Side-chain variants of a minibinder against an Actinomycetota antitoxin-domain protein

An isoleucine on a helix of the target, an antitoxin Xre/MbcA/ParS-like toxin-binding domain-containing protein from Actinomycetota, offers a nonpolar surface to both interface helices of a 69-residue minibinder. All structures here are predicted, and the binding outcomes are computed from their interfaces rather than measured.

Target sequence: MSDLLVKAGDDTARMETHEVVAYLLARLGPTLTAYIAGSKSRAMPARWAAPPGDSSHAEPSTERTRRLKAAHTVFLLIEEAENDQVARSWLISANPRMDGITPAELLREDKFPTVFRAADAFITDTYHS

Starting binder sequence: DERFREVLALLLDAFEVSVEKRGDPMFIQAQVDTLSDFSTAAFRSGHPEGRALFRRFLAIFARLRRLQA

A model of the two together, with the target as the first chain:
Amino acid sequence: MSDLLVKAGDDTARMETHEVVAYLLARLGPTLTAYIAGSKSRAMPARWAAPPGDSSHAEPSTERTRRLKAAHTVFLLIEEAENDQVARSWLISANPRMDGITPAELLREDKFPTVFRAADAFITDTYHS
Amino acid sequence: DERFREVLALLLDAFEVSVEKRGDPMFIQAQVDTLSDFSTAAFRSGHPEGRALFRRFLAIFARLRRLQA
């Protein structure tokens, strides 16, 4: 596990759930954020992102929270190693290390270790070297 | 830059597969949302490969629209 992945996981762990979702919503938009969480409603991420004291706030389920936190960790990892555009694209791109399945699909299926290993491989990939 | 165009090409590969296999509509919409932003940025860069990637997005998107009709 790379030092960058450990740092990204620690950064996620320090944040409240609504802050994690707000970060993802701003960078991935409502459709992708909802998809990763397993929600059929594009409207739910905004409610999850609202502060707990806000009347519009809704708490995601335990399963959805795990998916959102895993997504946030890999997003931070790739954002730090590359940039936010690469991180967003990586989540929905075909991945040769995962037989062409996308990280977003794997996150939705709770395949977190597979996604973390793929993200570490991506940032250390010497594709052009 | 070259890294961005590389990632965009992979994203277009995934999008094409999603369209061909009639994948999850919500996932396809998420791909369209990102591709619309990134393909426009690639075109605006002025790089010939960026323009080629933009044209490729439009071609796959046109196919998606035909299948939805």

This isoleucine, I92, meets L11, F27 and T34 of the starting binder. Binder helix 1 runs along the target from E82 to A94, while helix 2 covers target T31, L32 and Y35 and reaches Q85 and R88. Salt bridges join binder R3 to target E82 and binder D37 to target R88. Each step mutates the baseline, meaning the best binder so far, and is compared with it.

Step 1. The helix 2 mutation F27Y greatly reduces predicted binding. The phenylalanine lies against target Y35, I92 and T102, whereas the tyrosine variant cannot be placed reliably on the target. The added hydroxyl may be hard to accommodate in the starting interface, though no dependable contacts are available to confirm this. The starting design remains the baseline.

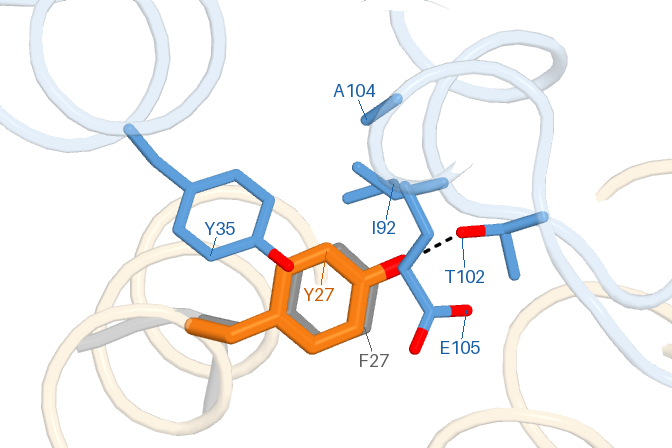
F27Y is shown with the old side chain in gray, the new one in orange, and target Y35, I92, T102, A104 and E105 in blue. Only one of the repeated predictions is pictured each time, with dashes for its possible hydrogen bonds; the description keeps to bonds found in a majority of the models.

Step 2. With A30L in helix 2, the modelled interaction gets weaker. The alanine methyl group rests on target T31 and L32, and with leucine the binder's position becomes uncertain. A plausible reading is that the helices approach too closely here to admit a larger side chain. A30 is kept.

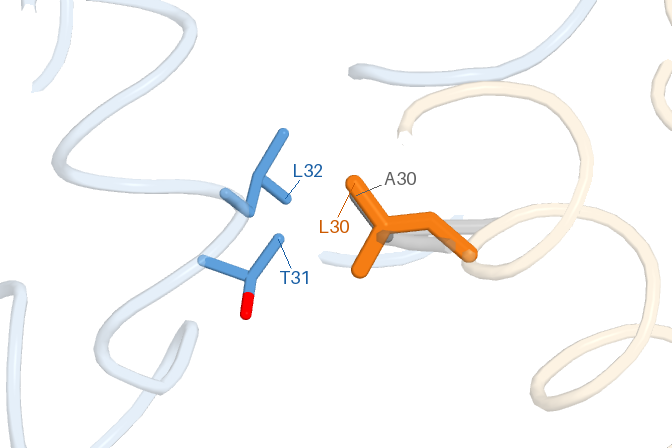
A30L is shown beside target T31 and L32.

Step 3. D33T, also in helix 2, reduces predicted binding. The aspartate forms a hydrogen bond with target T31, while the variant has no trustworthy bound arrangement. Threonine branches next to the backbone, which may suit the helix poorly or misalign its polar group. The baseline stands.

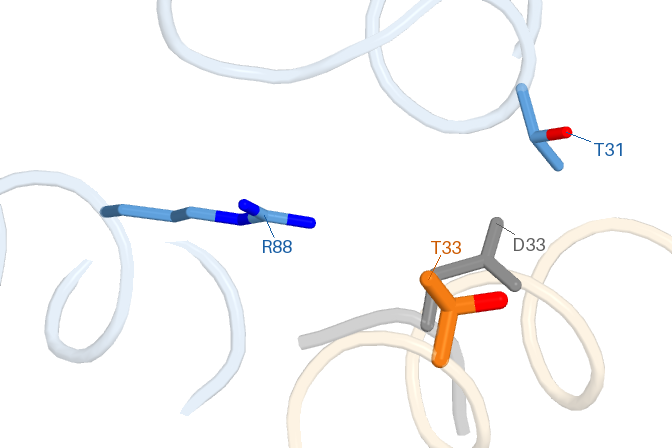
D33T is shown with target T31 and R88.

Step 4. Introducing T34W into helix 2 weakens the modelled interaction. The threonine touches target I92 and R88 and hydrogen-bonds to the latter. The tryptophan complex is too uncertain to assign contacts, but the large indole probably crowds this part of the interface. The mutation is dropped.

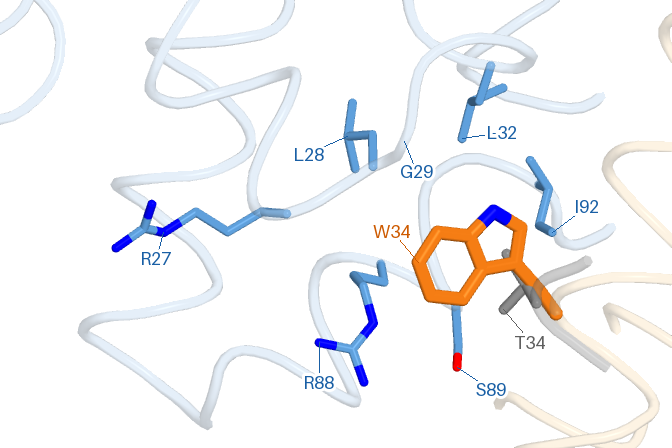
T34W is shown among target residues including L28, L32, R88 and I92.

Step 5. D33E and F38L, made together in helix 2, greatly improve predicted binding. Glutamate, a methylene longer than aspartate, keeps the hydrogen bond to target T31 and adds a salt bridge to target R42. Leucine retains the phenylalanine's contacts with target Q85 and S89, though not R88 in this model. Binder R3 and V7 gain contacts with target V86 and W90, respectively, while binder T34 loses its hydrogen bond to target R88. Charge pairing and a closer fit of helix 1 may both contribute, but neither mutation is tested alone. Both enter the baseline.

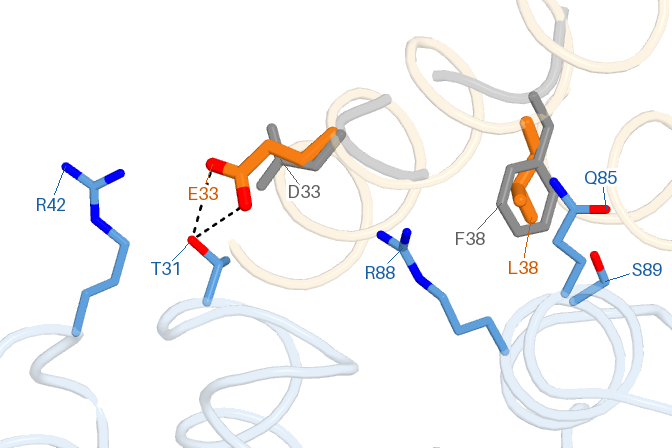
D33E and F38L are shown with target T31, R42, Q85, R88 and S89.

Step 6. After L10Q in helix 1, predicted binding is essentially unchanged. Leucine and glutamine both allow a hydrogen bond between the binder backbone and the backbone of target A94. That bond uses no side-chain atoms, which may explain why a polar replacement is tolerated. The baseline keeps L10.

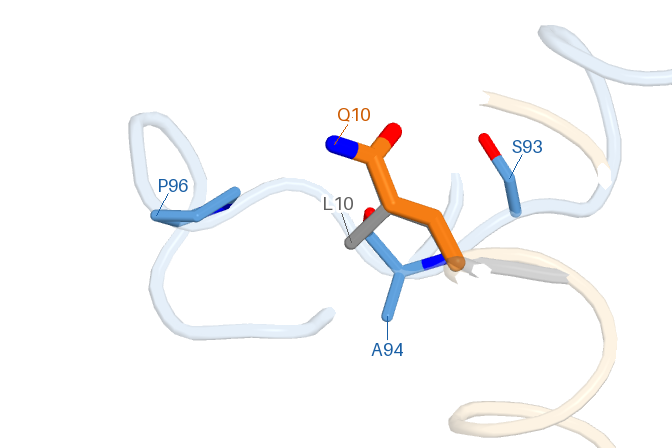
L10Q is shown beside target S93, A94 and P96.

Step 7. V17R in helix 1 makes the modelled interaction stronger. Valine has no persistent contact with the target, whereas arginine donates a hydrogen bond to the backbone of G100 in a target loop. Its length and polar tip appear to bring this otherwise distant loop within reach. R17 is carried forward.

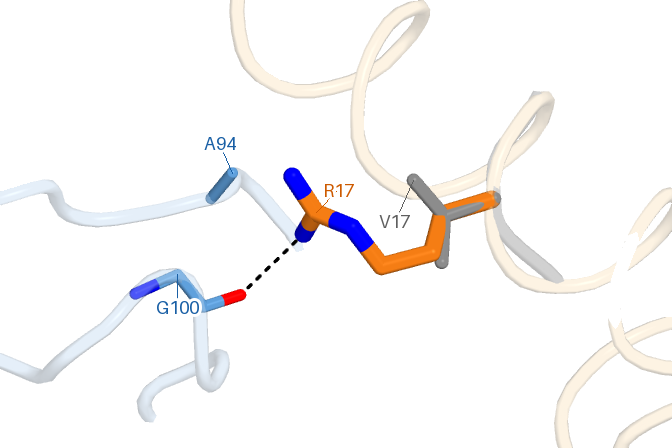
V17R is shown with target A94 and G100.

Step 8. When F4H and L10T are combined in helix 1, predicted binding falls sharply. F4 lies against target Q85, but histidine only grazes target V86. Threonine loses the backbone hydrogen bond to target A94 and makes marginal contact there and at S93. Binder R3, V7 and L11 also lose packing against target E82, W90 and S93, respectively, although binder Q31 gains contact with target I92. The pattern suggests a loosening of helix 1, for which either mutation or both could be responsible. Neither is retained.

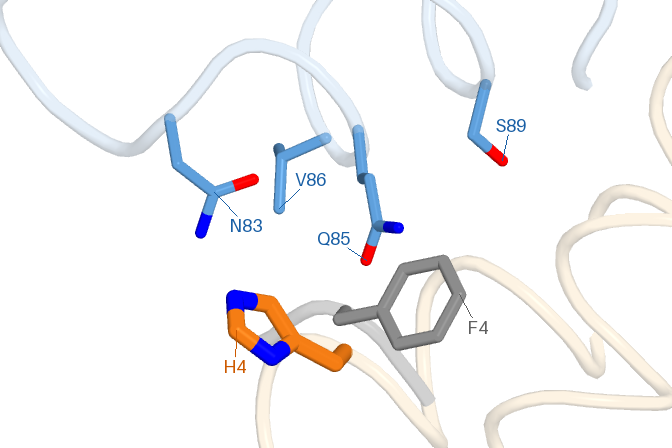
F4H is shown with target N83, Q85, V86 and S89.

Step 9. L11A in helix 1 yields a much stronger modelled interaction. Leucine contacts target S89, I92 and S93, and alanine keeps I92 and S93. Binder L10 now meets target S93, binder L35 meets target I92, and the hydrogen bond from binder R17 moves from the backbone of target G100 to that of D99. Removing bulk seems to let neighboring residues settle against the target. This variant becomes the baseline.

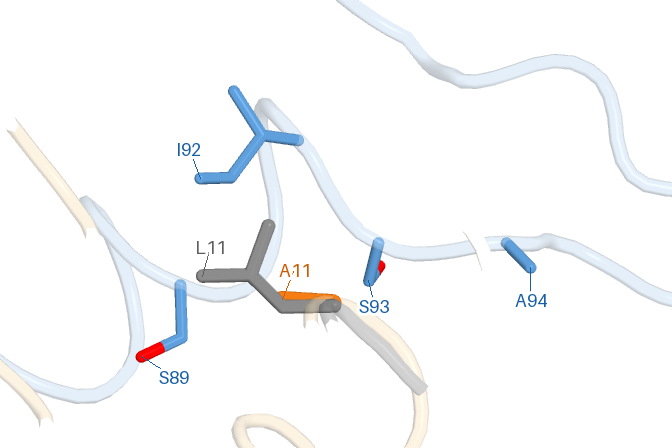
L11A is shown with target S89, I92, S93 and A94.

Step 10. M26L in helix 2 leaves predicted binding about the same. Methionine lies against target A34, Y35, S39 and K40. Leucine keeps Y35 and K40 and exchanges the others for target T31 and R42, so the two nonpolar side chains apparently offer comparable packing. M26 stays.

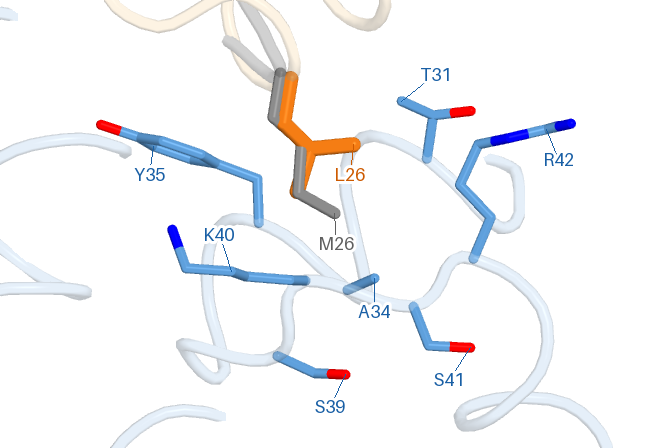
M26L is shown among target residues including T31, A34, Y35, S39, K40 and R42.

Step 11. With L10F in helix 1, the modelled interaction holds steady. Phenylalanine preserves both the leucine's contact with target S93 and the backbone hydrogen bond to target A94, so the ring seems to add little. Binder R17 loses its bond to target D99 without an evident net cost. The baseline is retained.

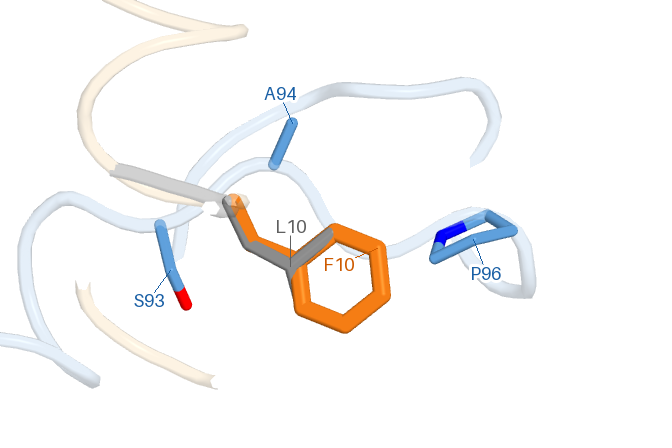
L10F is shown beside target S93, A94 and P96.

Step 12. Pairing L10F with Q29A in helix 2 also leaves predicted binding unchanged. F10 again maintains the contacts with target S93 and A94, while alanine gives up most of the glutamine's contact with target T31. Binder R17 switches from the backbone of target D99 to that of G100. Comparison with step 11 suggests that the Q29 side chain contributes little. Neither mutation is adopted.

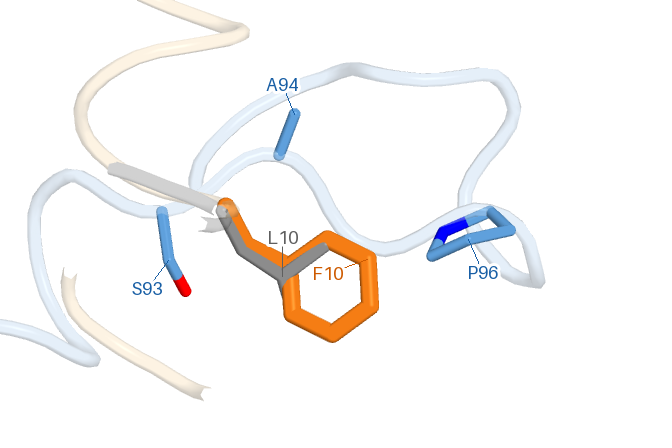
L10F, one mutation of the pair, is shown with target S93, A94 and P96.

Step 13. A14G in helix 1 has no appreciable effect on the modelled interaction. Alanine rests against target A94, whereas glycine only skims A94 and I92, and binder A11 loses contact with target S93. These small contacts appear dispensable in this setting. The baseline keeps A14.

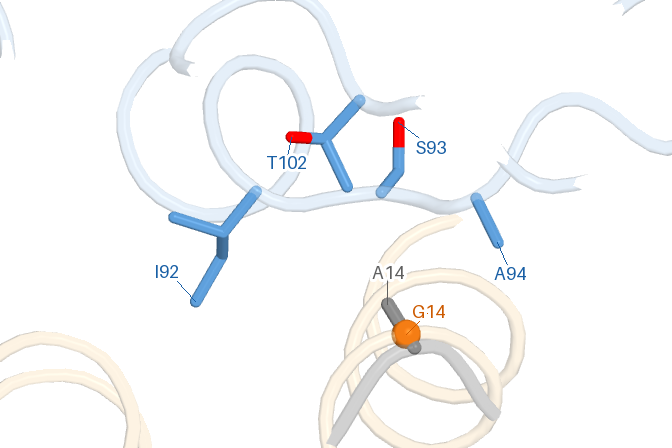
A14G is shown with target I92, S93, A94 and T102.

Step 14. For Q29A with T34V, both in helix 2, predicted binding stays level. Alanine again keeps only a trace of the glutamine's contact with target T31. Valine preserves the threonine's contact with target I92 and adds target L32. Unlike tryptophan in step 4, valine is close to threonine in size and shape, which probably explains the tolerance. Both mutations are set aside.

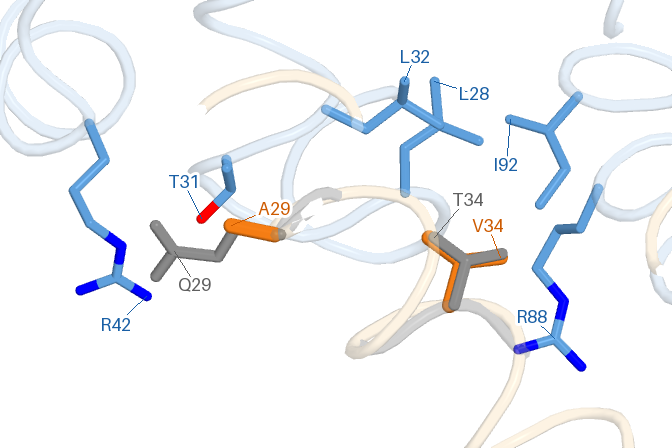
Q29A and T34V are shown with target L28, T31, L32, R42, R88 and I92.

Step 15. F27Y and E33N together in helix 2 leave the modelled interaction about as strong as before. Tyrosine keeps the ring's contacts with target Y35, I92, A104 and E105, and replaces packing against target T102 with a hydrogen bond. Asparagine loses the glutamate's salt bridge to target R42 and its hydrogen bond to target T31, which it scarcely reaches. A gain may offset a loss, or this baseline may simply tolerate both changes. The contrast with step 1 suggests that the effect of tyrosine depends on the surrounding sequence. F27 and E33 are kept.

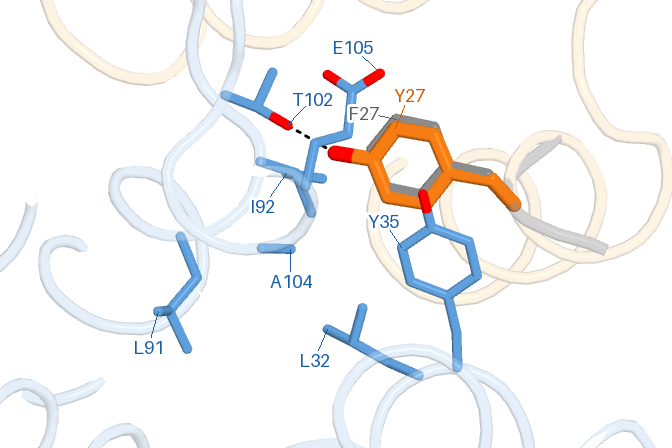
F27Y is shown among target residues including Y35, I92, T102, A104 and E105.

Step 16. D13Q in helix 1 makes little difference to predicted binding. Aspartate only brushes target A94, and the longer glutamine makes fuller contact with it, while binder R17 loses its hydrogen bond to target D99. These changes may cancel, or each may be minor. The baseline stands.

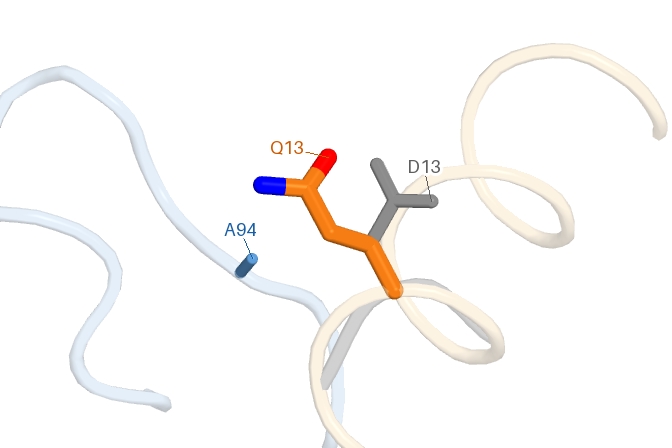
D13Q is shown beside target A94.

The best design overall is the variant from step 9, which carries L11A, V17R, D33E and F38L. Its interface is modelled with confidence, and its predicted binding is greatly improved over that of the starting design.

Final binder sequence: DERFREVLALALDAFERSVEKRGDPMFIQAQVETLSDLSTAAFRSGHPEGRALFRRFLAIFARLRRLQA

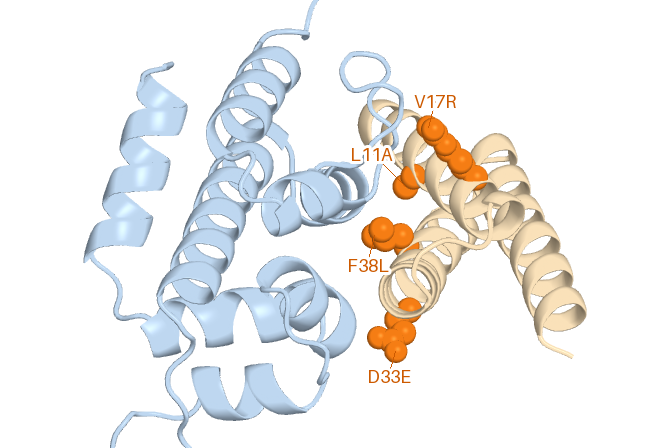
The whole final complex is shown with the target in pale blue, the binder in pale orange, and the L11A, V17R, D33E and F38L side chains as orange spheres.

The predictions favor a close, largely nonpolar fit around target I92, supplied by binder A11, F27, T34 and L35. Size matters in and around this patch: alanine is strongly preferred to leucine at binder position 11, alanine is also preferred at 30, and position 34 suits a compact residue such as threonine or valine. Phenylalanine is the safer ring at 27. Along the target helix from Q85 to W90, the favored binder residues are the hydrophobic F4, V7 and L38.

Around this center, the models favor charged side chains that reach a partner. Binder E33 pairs with target R42, although its benefit is seen only together with L38. Binder R17 reaches the target loop at D99 and G100, but no particular hydrogen bond there appears essential. Binder R3 and D37 maintain salt bridges to target E82 and R88 and, like V7, are not tested by mutation.

Binder positions 10, 13, 14, 26 and 29 accept some substitutions with no predicted gain. The predictions argue against added bulk at 11, 30 and 34, threonine at 33, tyrosine at 27 in the starting sequence, and the combination of F4H with L10T.